# Reviewing a minibinder against a Burkholderiales immunity protein

The target is an immunity protein 35 domain-containing protein from Burkholderiales, and the sequence used may be a single domain of it.

Target sequence: MTTQHTADEAVQAYLRRLEQAMDNFGSALPVNANRPPHQLAITSIDEHDFGWVYFYDSAEYVKTGDFLHSLAGNAPVIVDRTTCKLYSCGTAHPVEYYVEEFRKGVRRPL

Its site is made mostly of loops, running from Phe25 to His38, Ser70 to Gly73 and Gly90 to Pro94, with nearby helices contributing residues such as Phe67, Leu68 and Glu101. The binder has 76 residues in three helices.

Starting binder: NEEEELAKKLLKLVFKRFEKAEKKTKSERVKAQFKFQKKKIEKILKNGIDPRHMFQLLPSLLRFVKDVEEEEKRKQ

In silico complex, binder last:
């Protein structure tokens, strides 16, 4: 059985990979040479019988409330309590829709 | 300058793609997000583009558009 501490670590590792992908976008351009790296922050965690759903946004948005730093494609992440596998929710529907897809076994792990 | 023009071109291409996805979807969440992102981007373009700011925003916007497109394909 996965603890929430272990789930936190798995999600943080996933968020660091997302930060790297975002930082790689446009990284060869001189205008971006001194750009601070992207930082993502967990904003809330919902617990369920199957595990947890983690929400996140940019750390800058969390700190400042400046909508220019809010993310559009920050799909929540499901952690399965029994396997510690991570599943991405989509962003096109409410999170409950993706939780139901996860319970039915139709989502693939990250 | 060249970097500003590149950022404008990329933003317009991503937004055309978003618009196509928005027209196909029945998701009110996607339609609301499209309206919000459109207003945000229009303000940035009118006030002069900071290419660094645009390159910070583009990856998340593109991820959202790709997610919408993938969801629509799965439902067909």
């Amino acid at each position: 059985m996965t603890t929430q501490h272990t789930a936190d670590e798995a999600v943080q590792a996933y968020l660091r990979r997302l930060e790297q992908a975002m930082d790689n976008f446009g990284s060869a351009l001189p205008v971006n040479a001194n750009r601070p790296p992207h930082q993502l922050a967990i904003t809330s965690i919902d617990e369920h019988d199957f595990g947890w759903v983690y929400f996140y946004d940019s750390a800058e948005y969390v700190k400042t409330g400046d909508f220019l730093h809010s993310l559009a494609g920050n799909a929540p992440v499901i952690v399965d309590r029994t396997t510690c596998k991570l599943y991405s929710c989509g962003t096109a529907h409410p999170v409950e829709y993706y939780v139901e897809e996860f319970r039915k076994g139709v989502r693939r792990p990250l | 300058n060249e970097e500003e023009e590149l950022a404008k071109k990329l933003l317009k291409l991503v937004f055309k793609r978003f618009e196509k996805a928005e027209k196909k979807t029945k998701s009110e969440r996607v339609k609301a997000q499209f309206k919000f992102q459109k207003k945000k981007i229009e303000k940035i373009l009118k006030n002069g583009i900071d290419p660094r700011h645009m390159f910070q925003l583009l990856p998340s916007l593109l991820r959202f558009v790709k997610d919408v497109e993938e969801e629509e394909k799965r439902k067909q």

All structures and effects on binding described here come from computation, not from experiment. Each candidate is built on and compared with the template, the best design up to that point. Mutations always refer to the binder.

## 1. R63K/F64Y

R63K/F64Y leaves computed binding about the same. In helix 3, Arg63 hydrogen-bonds to the backbone of the target's Gly73, which the lysine only grazes. Tyr64 keeps the phenylalanine's contacts with target Ala72 and Thr91 and adds Gly73, while binder Asp67 loses its hold on Gly90 and the Thr91 backbone. Gains and losses may offset each other, and the template stays.

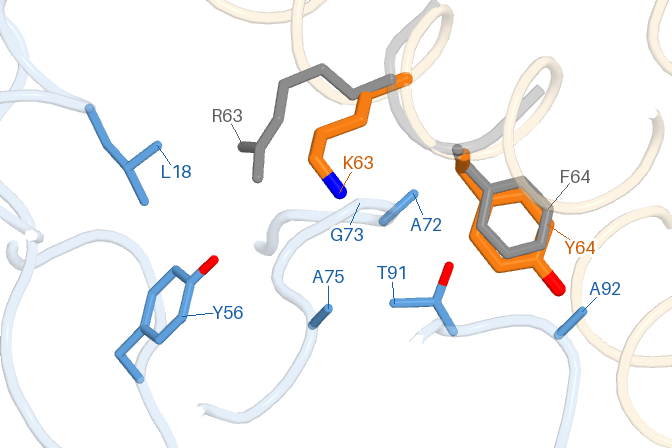
R63K/F64Y near target Ala72, Gly73 and Thr91, with old side chains in gray, new ones in orange and target residues in blue. Each close-up shows one of several predicted models, with close polar atoms joined by dashes; a bond that most other predictions lack is treated as absent in the text.

## 2. E3D/D67N

With E3D/D67N, predicted binding holds roughly level. The shorter Asp3 in helix 1 still touches target Val31 but no longer bonds to its backbone. In helix 3, Asn67 gives up the aspartate's hydrogen bonds to target Thr91 and its contact with Gly90. These bonds seem dispensable, perhaps because water can replace them, but the pair is not adopted.

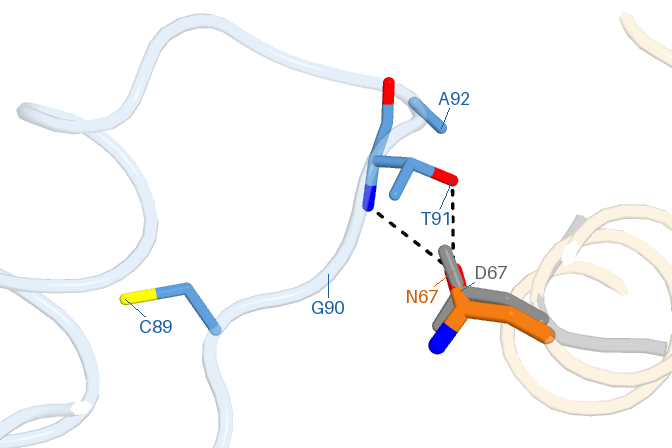
D67N beside target Gly90, Thr91 and Ala92.

## 3. Q56D/F64T

Q56D/F64T is predicted to weaken binding and is dropped. In the template, Gln56 rests against target His38, and Phe64 covers Ala72 and Thr91. The candidate has no reliable modelled placement, so its contacts cannot be read. Losing the aromatic ring or introducing a short acidic side chain could each be responsible.

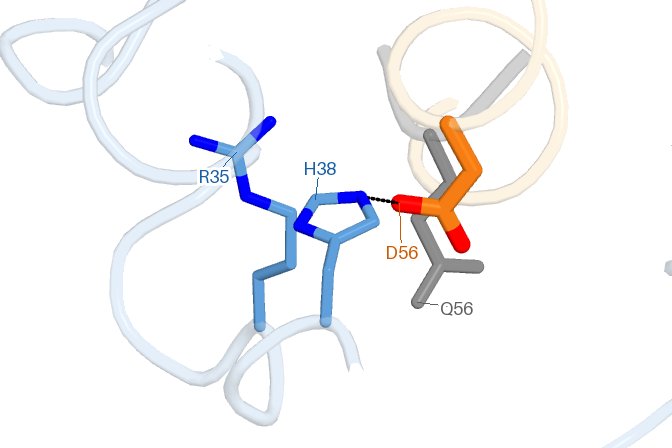
Q56D with target Arg35 and His38.

## 4. R63L

R63L makes little difference to computed binding and is set aside. Leucine cannot make the arginine's hydrogen bond to the target's Gly73 backbone, and it only brushes Leu18, Met22 and Gly73. Together with the lysine in candidate 1, this suggests that position 63 needs neither that bond nor a charge.

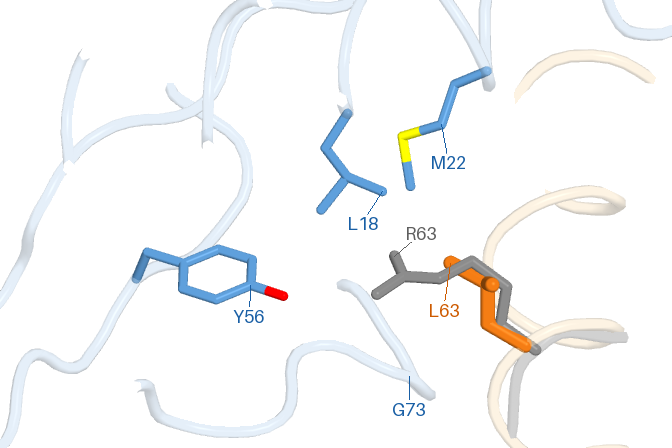
R63L among target Leu18, Met22, Tyr56 and Gly73.

## 5. E3D/D67S

For E3D/D67S, computed binding is essentially unchanged, as is the template. Asp3 again keeps contact with target Val31 without the backbone bond. Ser67 retains a hydrogen bond to the Thr91 side chain but loses the one to its backbone. Both neutral replacements imply that the negative charge at position 67 is optional.

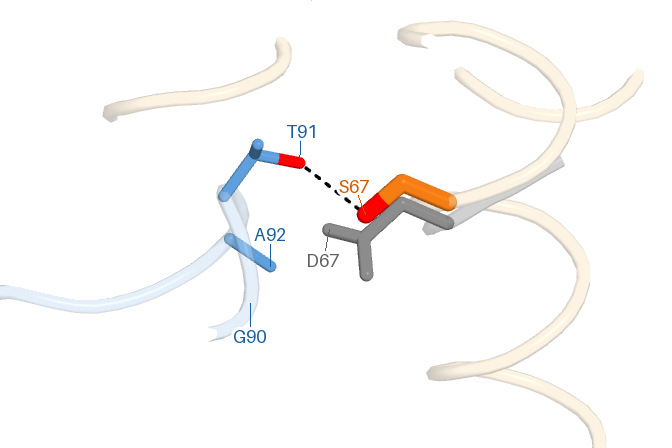
D67S facing target Gly90, Thr91 and Ala92.

## 6. E3G/R52P

E3G/R52P is predicted to boost binding and becomes the template. Glu3 and Arg52 both lay against target Val31. Gly3 now hardly reaches it, and Pro52, early in helix 3, makes only light contact with Val31, Asn32 and Arg35. Elsewhere, binder His53 gains a hydrogen bond to the target's Leu68 backbone and binder Glu71 gains one to His93, while a few packing contacts disappear.

Removing two long side chains may let the binder settle differently, and proline often suits the first turn of a helix. Neither mutation is tested alone, so the credit belongs to the pair.

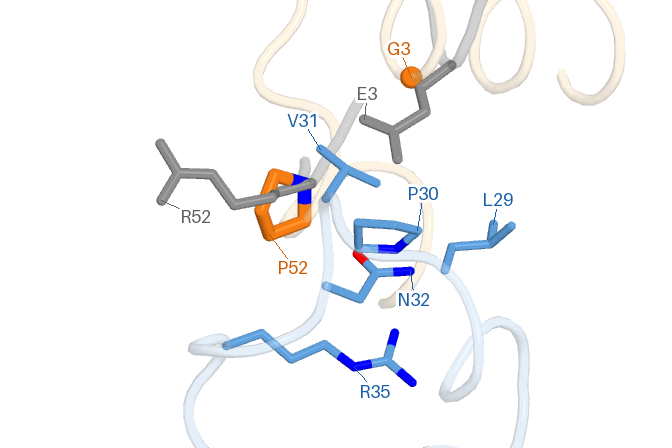
E3G/R52P around target Leu29, Val31, Asn32 and Arg35.

## 7. V30W/F36Y

Computed binding goes down with V30W/F36Y, both in helix 2. Trp30 meets target Ala92 as the valine did, and Tyr36 stays against Phe67 while adding a hydrogen bond to Ser70. However, binder His53 and Ser60 lose their bonds to the target backbone at Leu68 and Gly73, respectively. The added bulk may displace the binder, and the template is retained.

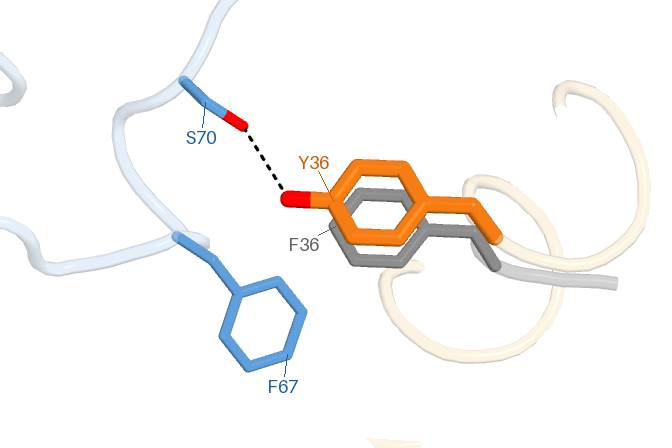
F36Y next to target Phe67 and Ser70.

## 8. Q56K

Q56K has no clear effect on predicted binding and is not kept here. Like the glutamine, Lys56 lies against target His38 and bonds to it through its own backbone, but the hydrogen bond to the Pro36 backbone is gone. Farther along helix 3, Glu71 trades a bond to target His93 for one to Tyr98. A long side chain of either kind appears to fit.

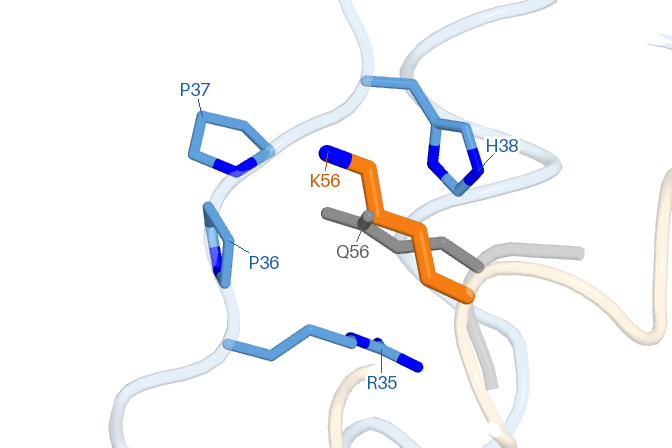
Q56K alongside target Arg35, Pro36, Pro37 and His38.

## 9. V30K/F36M

V30K/F36M is predicted to diminish binding sharply and is discarded. Lys30 and Met36 still touch target Ala92 and Phe67, but binder Arg29 loses its backbone-directed bonds to Thr91 and His93 and its packing with His93. A second positive charge beside Arg29 may unsettle that loop contact, or flexible methionine may be a poor substitute for a ring.

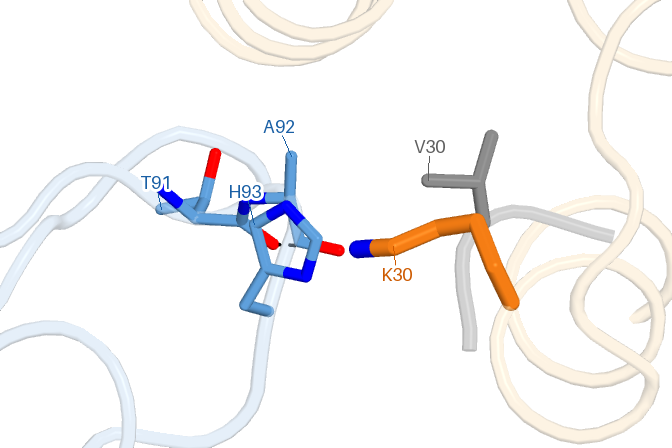
V30K near target Thr91, Ala92 and His93.

## 10. Q37I/L58W

Q37I/L58W sends computed binding down, so the template stands. Ile37 in helix 2 makes firmer contact with target Ala72 than the glutamine did, and Trp58 takes over the leucine's place against Phe25. Despite some new contacts, binder Leu6 leaves target Leu29, and binder Ser60 separates from Leu71 and Gly73. Larger or greasier side chains may be shifting the fit rather than filling space.

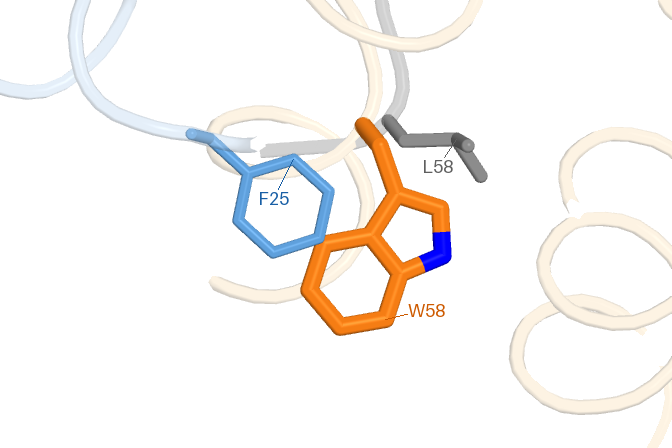
L58W against target Phe25.

## 11. G3F

G3F is predicted to weaken binding, and glycine stays. Where Gly3 scarcely met target Val31, the ring spreads over Leu29, Pro30 and Val31. Yet binder Leu6 loses Leu29, and binder Arg29 loses its bond to the His93 backbone. This single mutation shows that more local contact need not help, possibly because the ring crowds out existing interactions.

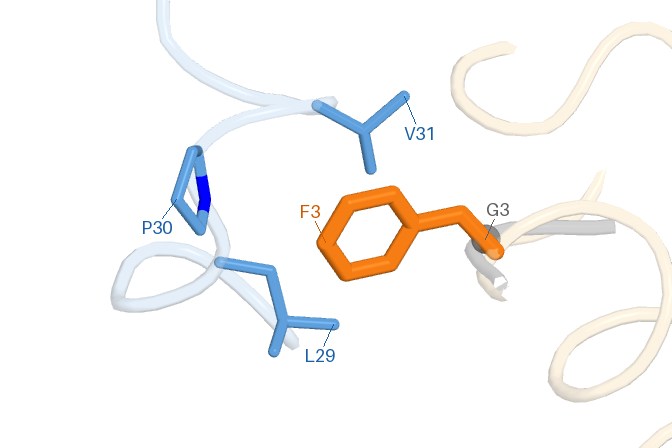
G3F at target Leu29, Pro30 and Val31.

## 12. K40M/L58Q

Computed binding goes down steeply with K40M/L58Q, which is rejected. The model cannot place this candidate with confidence. In the template, Lys40 in helix 2 lies along target Phe67 and Leu68 and bonds to the Ser70 backbone, while Leu58 contacts Phe25. Methionine cannot donate that bond, and glutamine makes a hydrophobic contact polar, so either could contribute.

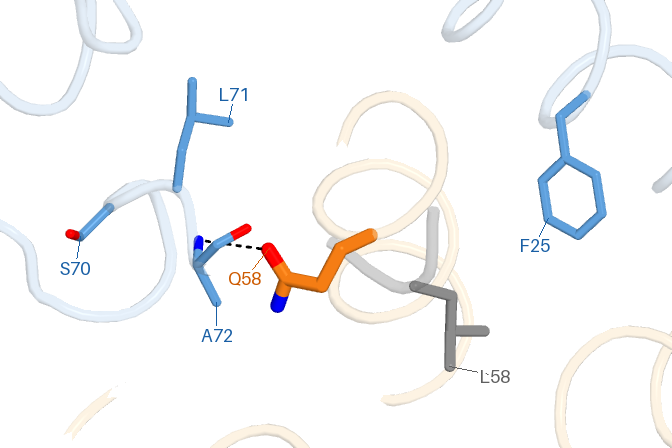
L58Q with target Phe25, Ser70, Leu71 and Ala72.

## 13. R29Y/Q56K

R29Y/Q56K is predicted to strengthen binding, and both mutations enter the template. In helix 2, Tyr29 gives up the arginine's bonds to the target backbone at Thr91 and His93 and lies across Ala92, His93 and Pro94. Lys56 keeps His38, reaches Arg35 and forms a salt bridge with target Glu60.

Since Q56K alone was neutral, the tyrosine is the likelier driver, its flat ring plausibly suiting the histidine and proline. The salt bridge appears only in this pairing, so the two may cooperate.

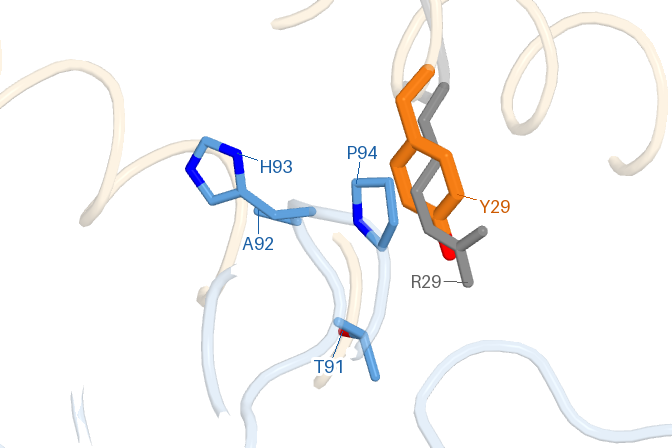
R29Y over target Thr91, Ala92, His93 and Pro94.

## 14. L57V/S60K

L57V/S60K is predicted to diminish binding and goes no further. Leu57 skims the target from Leu68 to Leu71, whereas valine makes no steady contact. Lys60 keeps the serine's contact with Leu71, adds Ala72, and bonds to Asn74 and the Gly73 backbone. Meanwhile, binder Lys56 loosens from Arg35 and His38, and binder Leu58 leaves Phe25. The long lysine may push helix 3 outward, or the valine may support it less well.

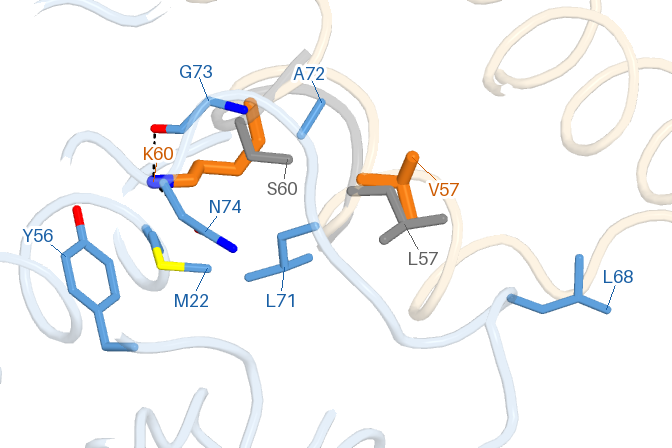
L57V/S60K along the target stretch from Leu68 to Asn74.

## 15. L61F

Computed binding goes up with L61F, which is carried forward. Both leucine and phenylalanine at this helix 3 position only graze target Ala72, so direct contact does not explain the gain. Binder Val30 regains Ala92, and binder Lys40 and Lys56 add hydrogen bonds to Ser70 and the Pro36 backbone, although other contacts lapse. The ring may act by adjusting how the binder's own helices pack.

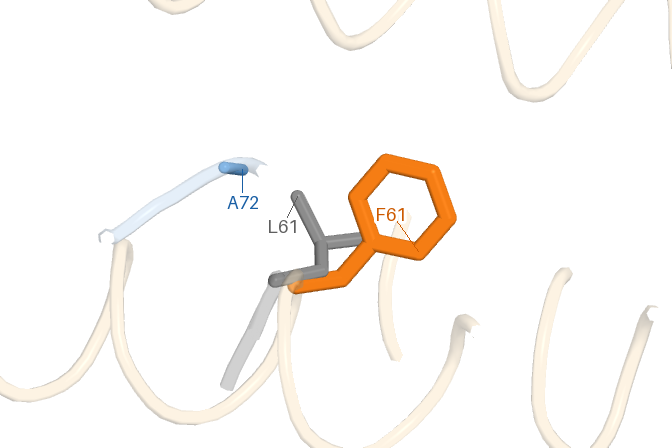
L61F near target Ala72.

## 16. V30L/P59A

With V30L/P59A, computed binding goes down, and the template is kept. Leu30 still meets target Ala92 and Ala59 still meets Phe25, while binder Lys56 loses its backbone bond to His38. These small changes explain little. Proline may give helix 3 a useful shape, or position 30 may prefer valine's compactness.

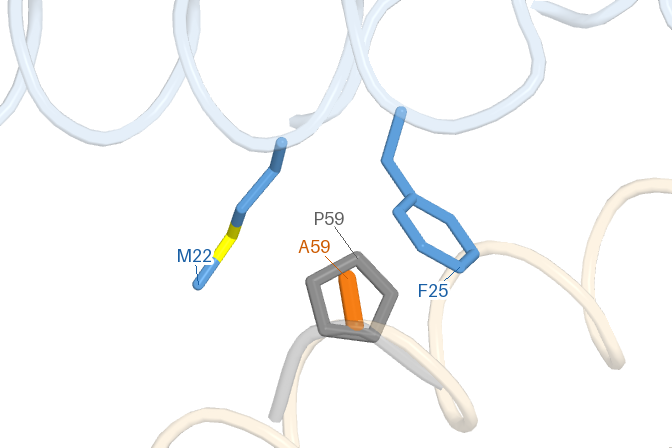
P59A beside target Met22 and Phe25.

## What this target wants

The best design is candidate 15, carrying E3G/R29Y/R52P/Q56K/L61F. It has a confidently modelled interface and is predicted to bind far better than the starting binder.

Final binder: NEGEELAKKLLKLVFKRFEKAEKKTKSEYVKAQFKFQKKKIEKILKNGIDPPHMFKLLPSFLRFVKDVEEEEKRKQ

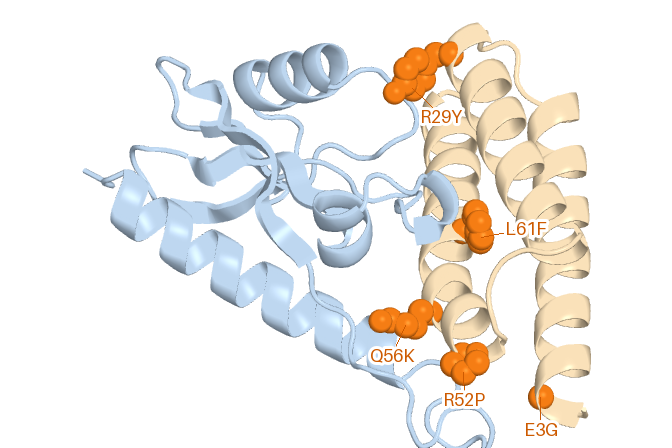
The final complex, with the target in pale blue, the binder in pale orange and side chains that differ from the start as orange spheres.

The predictions favor hydrophobic cover for the target's loops. Binder Phe55, Leu58, Pro59 and Leu62 gather around target Phe25, with Phe55 and Leu6 also covering Leu29. Aromatic rings suit position 29 against His93 and Pro94, position 36 against Phe67, and position 64 over Ala72 and Thr91. Phenylalanine is also favored at 61, apparently indirectly.

The favored polar contacts come from binder Lys40 to target Ser70, a long lysine or glutamine at 56 beside His38, and small Ser60 at Ala72. Glycine at 3 and proline at 52 are favored as a pair, while positions 63 and 67 accept the substitutions tried.

The predictions argue against a bulky ring at position 3. They also caution against anything larger than valine at 30, tryptophan or glutamine at 58, lysine at 60, and short side chains at 56 and 64, although these occur only in paired mutations. Throughout, a new contact is worth weighing against those it displaces elsewhere.